# Designing a helical minibinder against the ubiquitin-like modifier HUB1

A methionine, the very first residue of the chain, marked one edge of the binding site on the ubiquitin-like modifier HUB1. From there the site ran across a strand and a loop to a helix bearing lysine and valine side chains. The binder was a minibinder of 88 residues.

Target sequence: MIEVIVNDRLGKKLRVKCLSTDSVGDLKKVLAVQLGTAHGKVALHKGGVNLKDHISLDDYEVHDGTYLELYYL

Starting binder sequence: DEEEEEEILKKLRKKAIEIFKLLFEILEKSGFLNEDVVEIIQIFFNMVMRVLNDDESEETVEEKIEDVIELFSQLIEVIERYLERADQ

The binder's second helix faced Leu19 and the helix of the target, while its third ran past the target's Met1, Lys17 and Val33. Each trial altered the incumbent, the best design up to that point, and was judged against it. All structures and outcomes described here are predictions from a model, plausible but untested by experiment.

## Trial 1: Arg50→Ile

Applied to the starting design, Arg50→Ile was predicted to favor binding. The arginine, on the binder's second helix, had rested against the target's Leu19 and formed a salt bridge with Asp22. Isoleucine kept only the leucine contact, which suggested that a compact nonpolar partner for Leu19 was worth more than the ion pair. The variant became the incumbent.

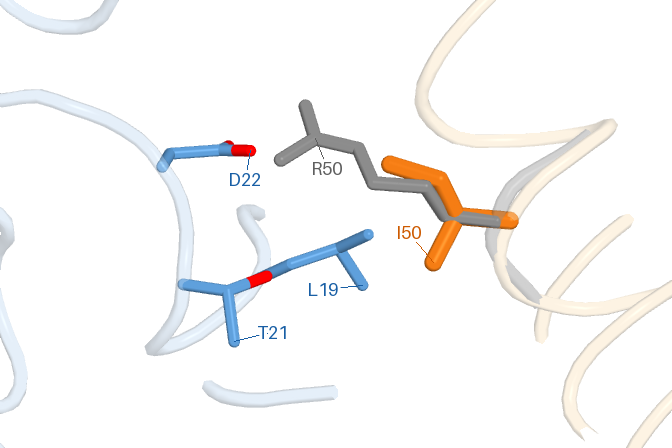
Arg50→Ile near the target's Leu19, Thr21 and Asp22, with the old side chain gray, the new one orange and target residues blue. Here and below, any dashes link polar atoms that lie close in one sampled model; the discussion ignores those that don't recur across predictions.

## Trial 2: Asp67→Glu

According to the prediction, Asp67→Glu made the binder much worse at holding the target. The aspartate, on the third helix, had lain against the target's Met1, whereas the variant could not be placed reliably. Since the charge was preserved, the extra methylene group may have been the difficulty. The change was discarded.

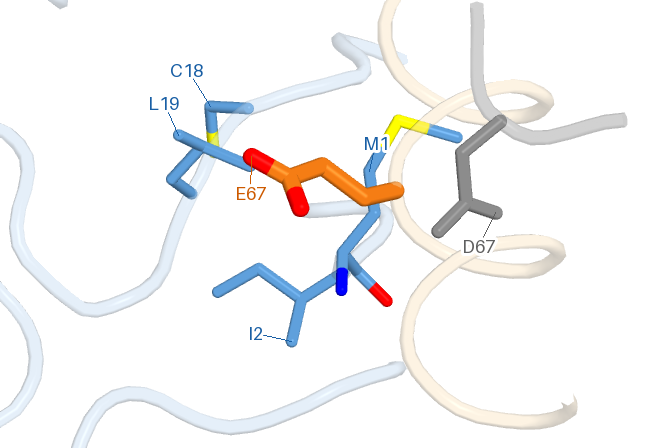
Asp67→Glu laid onto the earlier design's pose, near the target's Met1, Ile2, Cys18 and Leu19.

## Trial 3: Gln74→Asn

With Gln74→Asn introduced, the computed affinity fell sharply. The glutamine, on the third helix, had touched the target's Val16 and Lys17 and hydrogen-bonded to the Lys17 backbone. No dependable complex emerged with asparagine, whose shorter side chain probably could not reach the strand. Glutamine was retained.

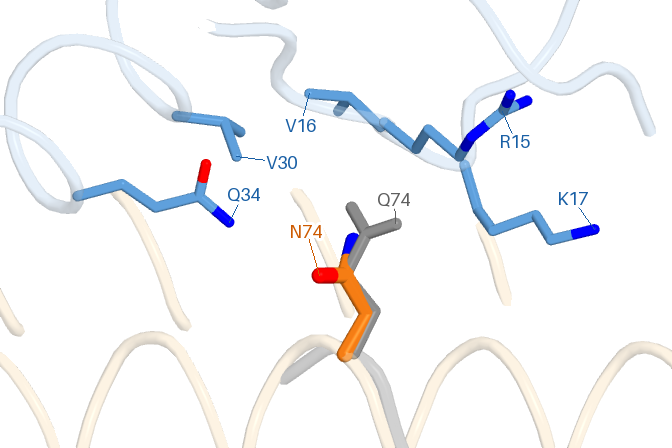
Gln74→Asn beside the target's Arg15, Val16, Lys17, Val30 and Gln34.

## Trial 4: Glu39→Leu

Applied to the incumbent, Glu39→Leu strongly disfavored binding in the model. The glutamate, on the second helix, had both packed against the target's Lys29 and paired with its charge. Leucine cannot form that salt bridge, but the variant's placement was too uncertain to establish this as the cause. The incumbent stood.

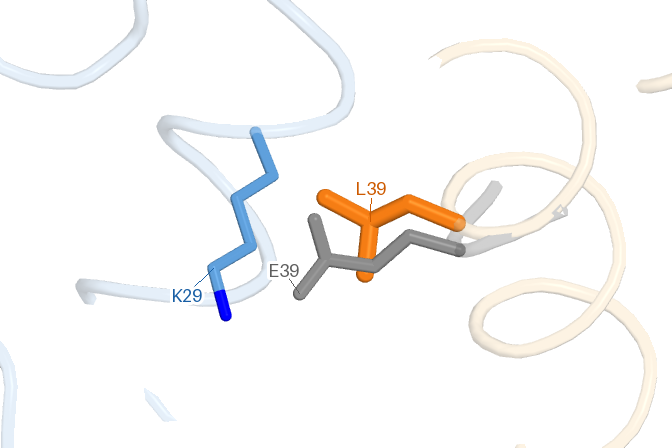
Glu39→Leu laid onto the earlier design's pose, beside the target's Lys29.

## Trial 5: Ile43→Gln, Asp67→Val and Leu71→Ile

Together, Ile43→Gln, Asp67→Val and Leu71→Ile were predicted to leave the binder far less able to hold the target. Ile43 had lain against the target's Asp26 and Lys29, and the other two residues against Met1. The changes added polarity in one patch and β-branching in the other, and the binding mode became uncertain. None could be blamed individually, and none was kept.

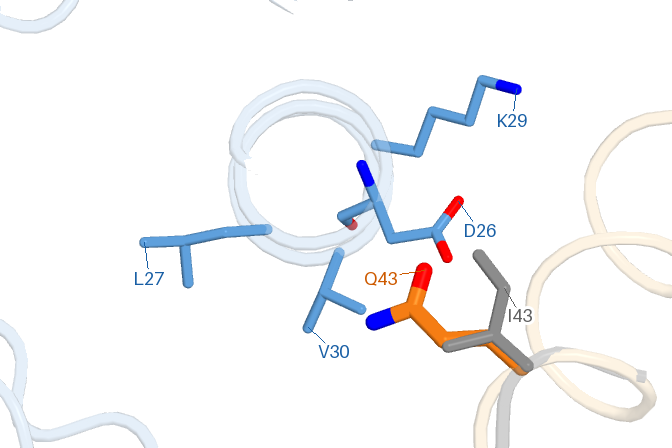
Ile43→Gln laid onto the earlier design's pose, near the target's Asp26, Leu27, Lys29 and Val30.

## Trial 6: Leu71→Met

With Leu71→Met introduced, the predicted affinity dropped steeply. Leucine, on the third helix, had contacted the target's Met1, and methionine reached Leu19 as well. The contacts therefore did not explain the loss, although a more flexible side chain generally costs more entropy to immobilize. Leucine stayed.

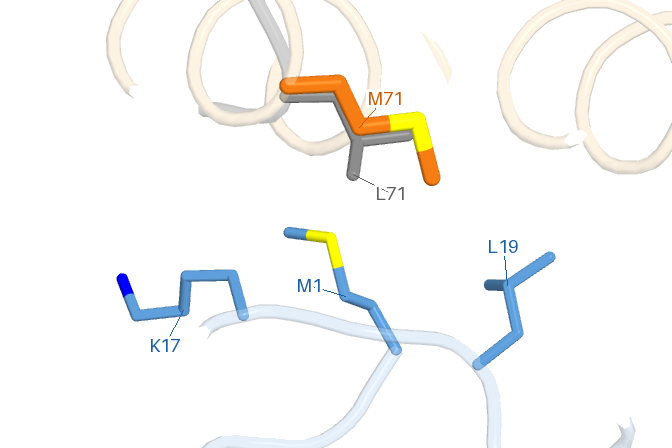
Leu71→Met among the target's Met1, Lys17 and Leu19.

## Trial 7: Val78→Ile

On the incumbent, Val78→Ile favored binding in the model. Both side chains sat on the third helix against the target's Val33 and Gln34, and the binder's Ile43 now also met the target's Val30. The added carbon plausibly improved the fit against the target helix while preserving the branched shape. This variant became the incumbent.

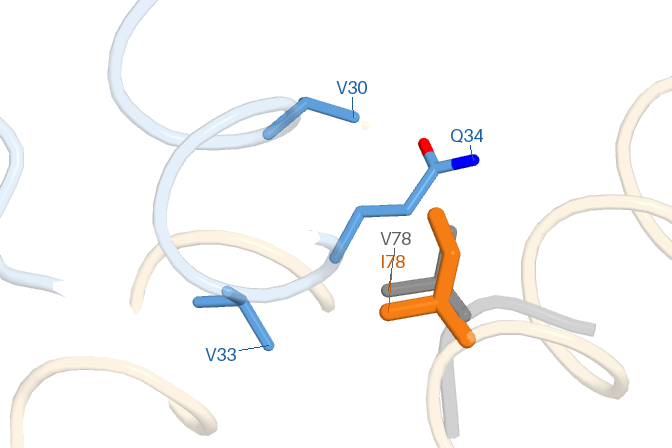
Val78→Ile facing the target's Val30, Val33 and Gln34.

## Trial 8: Asp67→Leu

According to the prediction, Asp67→Leu greatly weakened the binder's hold. Leucine touched the target's Met1 as aspartate had. Elsewhere, the binder's Ile43 lost the target's Val30 and its Ile40 picked up Lys29, hinting at a shift of the second helix. A nonpolar partner for methionine was apparently not enough, and the change was rejected.

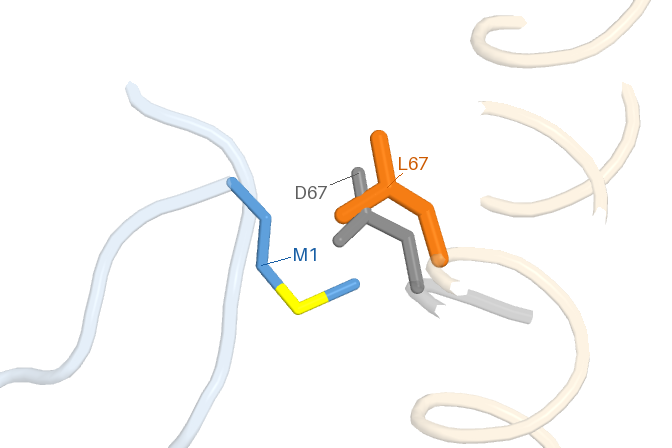
Asp67→Leu beside the target's Met1.

## Trial 9: Asp67→Met

With Asp67→Met introduced, the modelled affinity fell markedly. The contact with the target's Met1 persisted, and the binder's Ile40 and Ile43 shifted as in the preceding trial. Taken with the glutamate and leucine results, this suggested a need for a side chain both short and acidic, though the contacts did not reveal why. Aspartate remained.

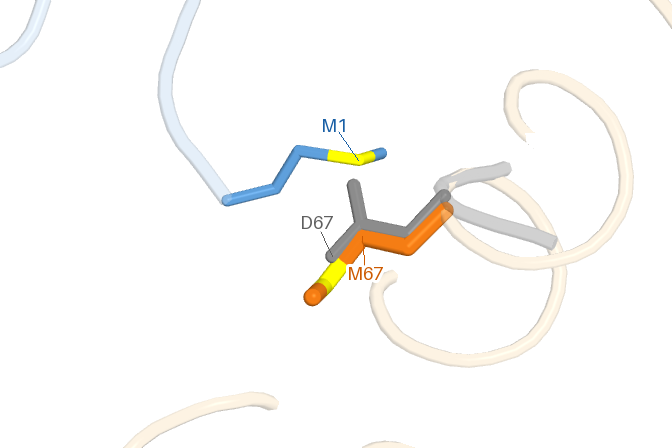
Asp67→Met beside the target's Met1.

## Trial 10: Arg85→Lys

Applied to the incumbent, Arg85→Lys was predicted to disfavor binding strongly. Near the end of the third helix, arginine had hydrogen-bonded to the backbone of the target's Val33 and lain against Gly36. Lysine lost the bond and only grazed the glycine, while the Ile40 and Ile43 shift recurred. Positive charge alone seemed unable to replace the long reach and hydrogen-bond donors of arginine, which was kept.

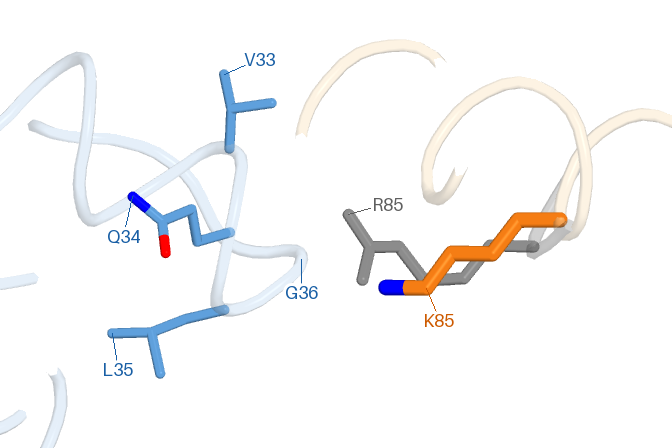
Arg85→Lys near the target's Val33, Gln34, Leu35 and Gly36.

## Trial 11: Ile43→Val

In the prediction, Ile43→Val made the binder far worse at holding the target. Isoleucine had spanned Asp26, Lys29 and Val30 on the target helix, but valine reached only Asp26. Removing a single carbon probably left this patch underpacked, and the change was dropped.

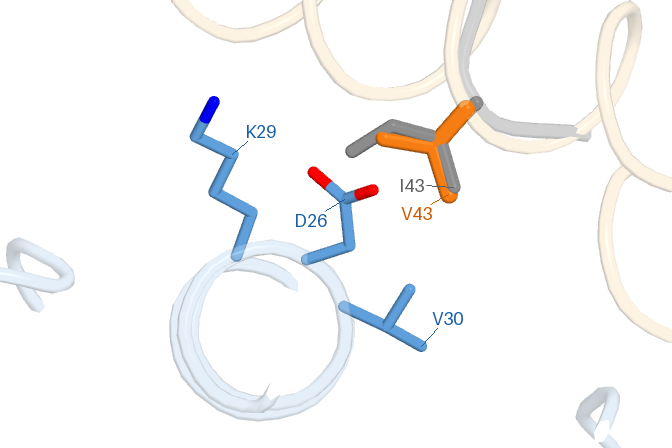
Ile43→Val facing the target's Asp26, Lys29 and Val30.

## Trial 12: Arg85→Gln

With Arg85→Gln introduced, the expected affinity declined sharply. Like lysine, glutamine missed the backbone of the target's Val33, scarcely met Gly36 and came with the same shift at the binder's Ile40 and Ile43. Its amide can donate hydrogen bonds, but presumably fell short of the acceptor. The incumbent was unchanged.

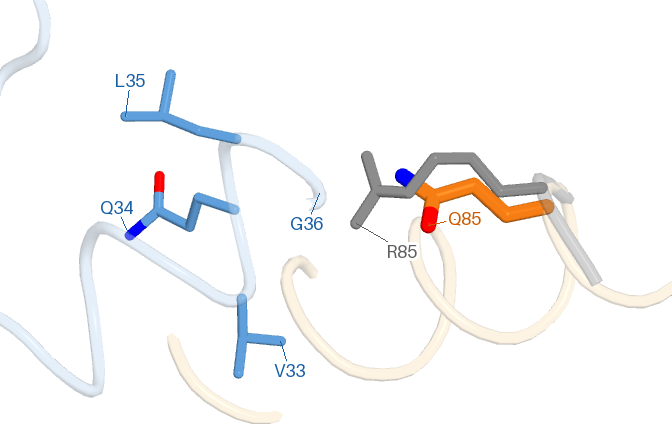
Arg85→Gln near the target's Val33, Gln34, Leu35 and Gly36.

## Trial 13: Glu39→Gln

Applied to the incumbent, Glu39→Gln was computed to disfavor binding heavily. Glutamine still lay against the target's Lys29 but formed no salt bridge. Because the two side chains are nearly identical in shape, charge seemed to matter in this particular design. Glutamate was retained.

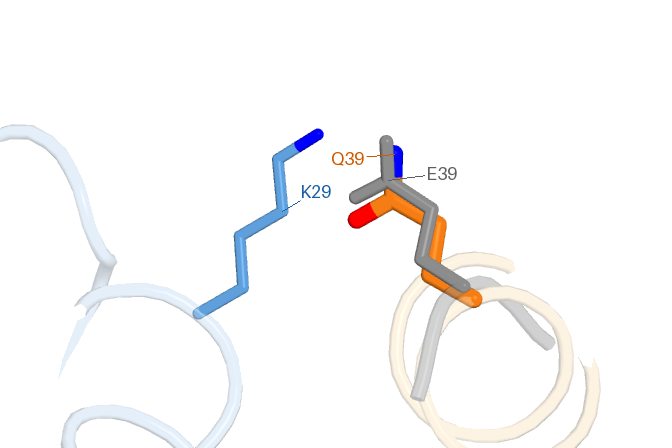
Glu39→Gln beside the target's Lys29.

## Trial 14: Gln74→Asn

According to the prediction, Gln74→Asn, now made with Ile78 present, left the binder much worse at holding the target. Asparagine lost the target's Val16 and the backbone hydrogen bond, and merely brushed Lys17. The binder's Ile40 gained a contact with the target's Lys29, evidently without compensating. This supported the inference that reach mattered, and glutamine stayed.

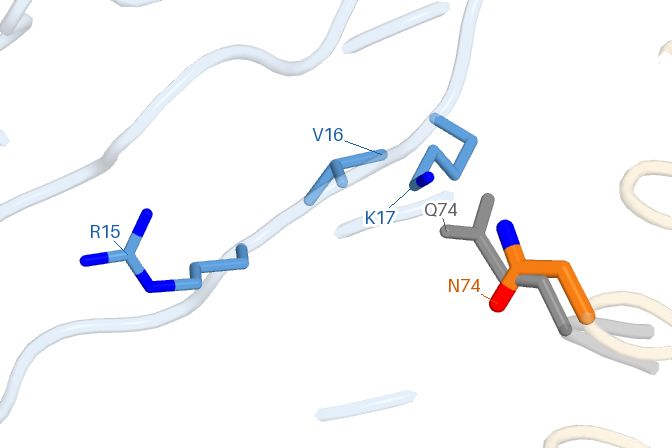
Gln74→Asn beside the target's Arg15, Val16 and Lys17.

## Trial 15: Phe44→Glu, Ile65→Val and Glu70→Gln

With Phe44→Glu, Ile65→Val and Glu70→Gln introduced together, the predicted affinity fell, though less severely. On the second helix, Glu44 hardly reached the target's Val30, against which phenylalanine had packed. On the third, Gln70 kept the Met1 contact but lost the salt bridge to Lys17, and position 65 had no stable target contact before or after.

The Ile40 and Ile43 shift appeared again, and the binder's Gln74 lost the target's Val16. Poorer packing, the missing ion pair or both could have been responsible. The set was discarded.

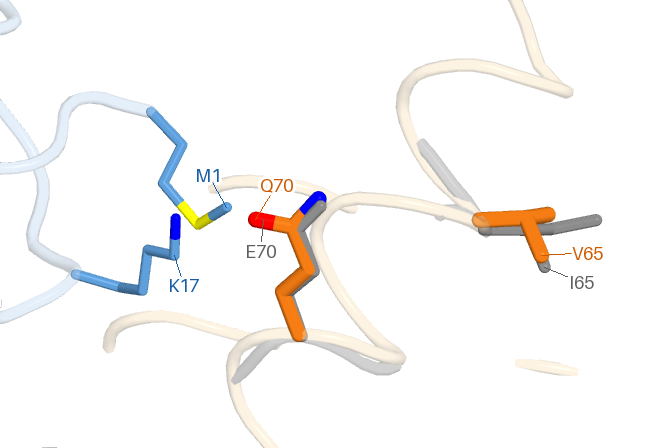
Glu70→Gln and Ile65→Val, shown with the target's Met1 and Lys17.

## Trial 16: Asp67→Leu, Arg81→Tyr and Arg85→Glu

Applied together, Asp67→Leu, Arg81→Tyr and Arg85→Glu strongly disfavored binding in the model, and no trustworthy pose was found. Tyrosine removed a positive charge from the third helix near the target's Lys12, which might have relieved repulsion. However, Leu67 against Met1 had already fared badly alone, and Glu85 could not donate a hydrogen bond to the Val33 backbone. The tyrosine's own effect remained unknown, and the incumbent stood.

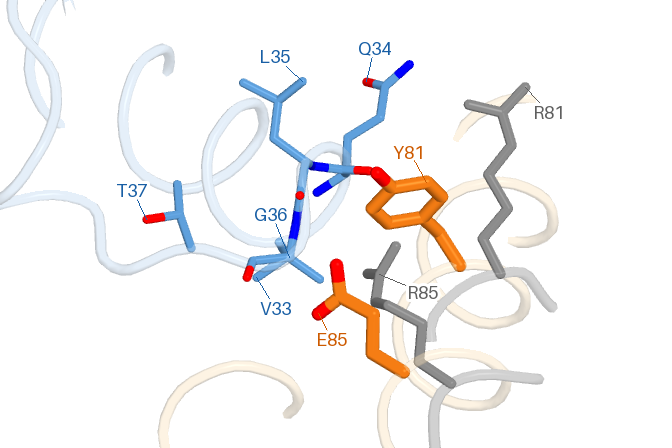
Arg81→Tyr and Arg85→Glu laid onto the earlier design's pose, near the target's Val33 through Thr37.

## Trial 17: Ile40→Leu, Phe44→His and Ser73→Glu

According to the prediction, Ile40→Leu, Phe44→His and Ser73→Glu together made the binder better at holding the target. On the second helix, Leu40 preserved the contacts with the target's Val30 and Val33, and His44 preserved the one with Val30. Position 73 had no stable target contact in either form, and the binder's Gln74 lost Val16.

The contacts offered no clear explanation. Leucine and glutamate generally favor helices more than isoleucine and serine do, but no single change could be credited. All three entered the incumbent.

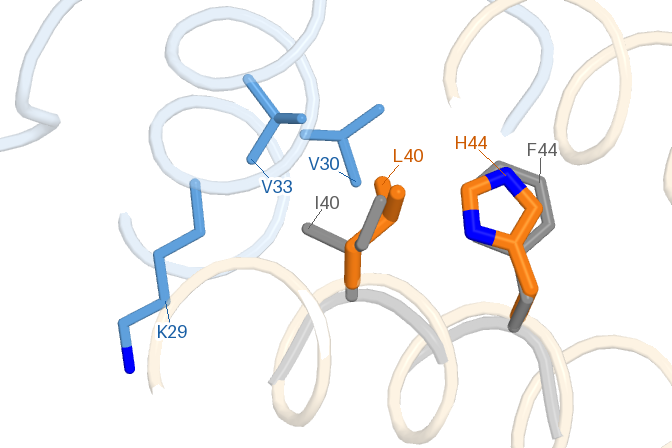
Ile40→Leu and Phe44→His facing the target's Lys29, Val30 and Val33.

## Trial 18: Glu39→Leu

With Glu39→Leu introduced into the new incumbent, the predicted affinity held about steady. Leucine packed against the target's Lys29 without a salt bridge. The same change had been very costly in trial 4, so the value of the charge apparently depended on the surrounding residues, perhaps including the adjacent Leu40. With no clear gain, glutamate stayed.

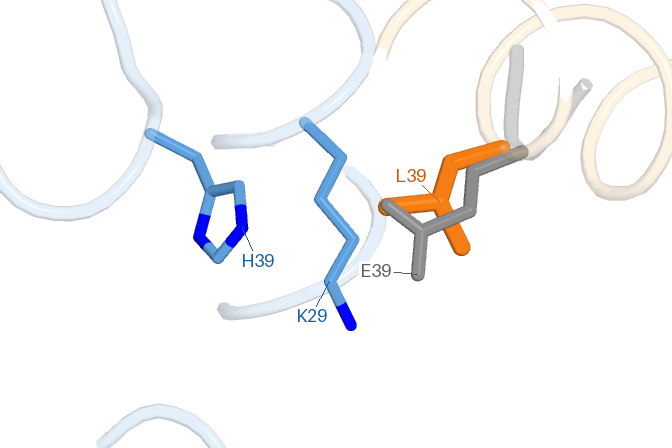
Glu39→Leu near the target's Lys29 and His39.

## Trial 19: Gln74→Asp

Applied to the incumbent, Gln74→Asp was predicted to disfavor binding strongly, and the complex could not be modelled with confidence. Glutamine had lain against the target's Lys17 and bonded to its backbone. Aspartate offered a charge opposite to the lysine's, but it is as short as asparagine and lacks an amide donor, so it probably could not maintain that bond. The change was rejected.

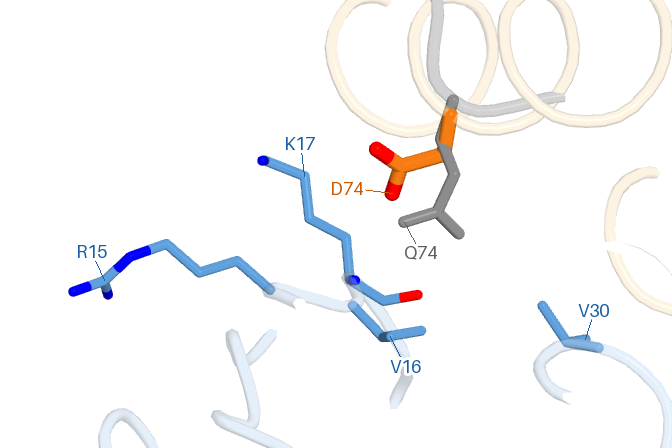
Gln74→Asp laid onto the earlier design's pose, near the target's Arg15, Val16, Lys17 and Val30.

## The final design

The best design was that of trial 17, carrying Ile40→Leu, Phe44→His, Arg50→Ile, Ser73→Glu and Val78→Ile. It was predicted to bind far better than the starting design, with a confidently modelled interface.

Final binder sequence: DEEEEEEILKKLRKKAIEIFKLLFEILEKSGFLNEDVVELIQIHFNMVMIVLNDDESEETVEEKIEDVIELFEQLIEIIERYLERADQ

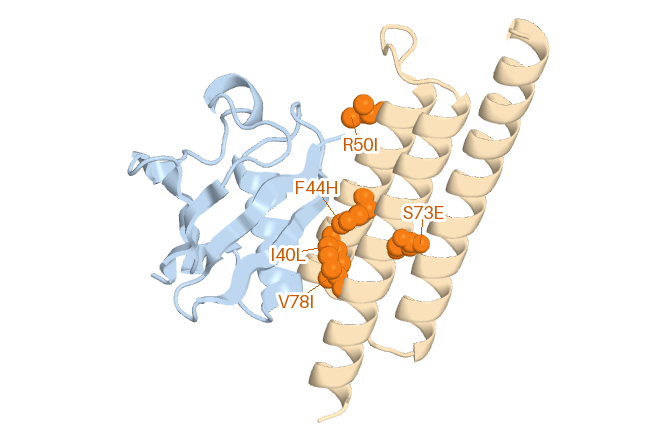
The final complex, with the target pale blue, the binder pale orange and side chains that differ from the start as orange spheres.

## What HUB1 asked of a binder

The predictions favored branched nonpolar side chains against the target's helix and adjoining loop: Ile43 across Asp26, Lys29 and Val30, Ile78 against Val33 and Gln34, and Ile50 against Leu19. The binder's Leu40 and His44 also covered Val30, though they were tested only as part of a group. Its Met47, never varied, lay against the target's Cys18, Leu19 and Asp22.

They also favored polar side chains long enough to reach the target backbone, with Gln74 bonding to Lys17 and Arg85 to Val33. Around the target's Met1, the model preferred the short, acidic Asp67 and the branched Leu71, with Glu70 alongside. Salt bridges were less consistent in value: the one from Arg50 was dispensable, and Glu39 opposite the target's Lys29 was the safest choice, although leucine matched it in the final design.

The predictions argued against shortening residue 43 or 74, replacing Arg85, placing larger side chains at 67, or putting methionine at 71. Even conservative changes at these positions carried a large computed cost.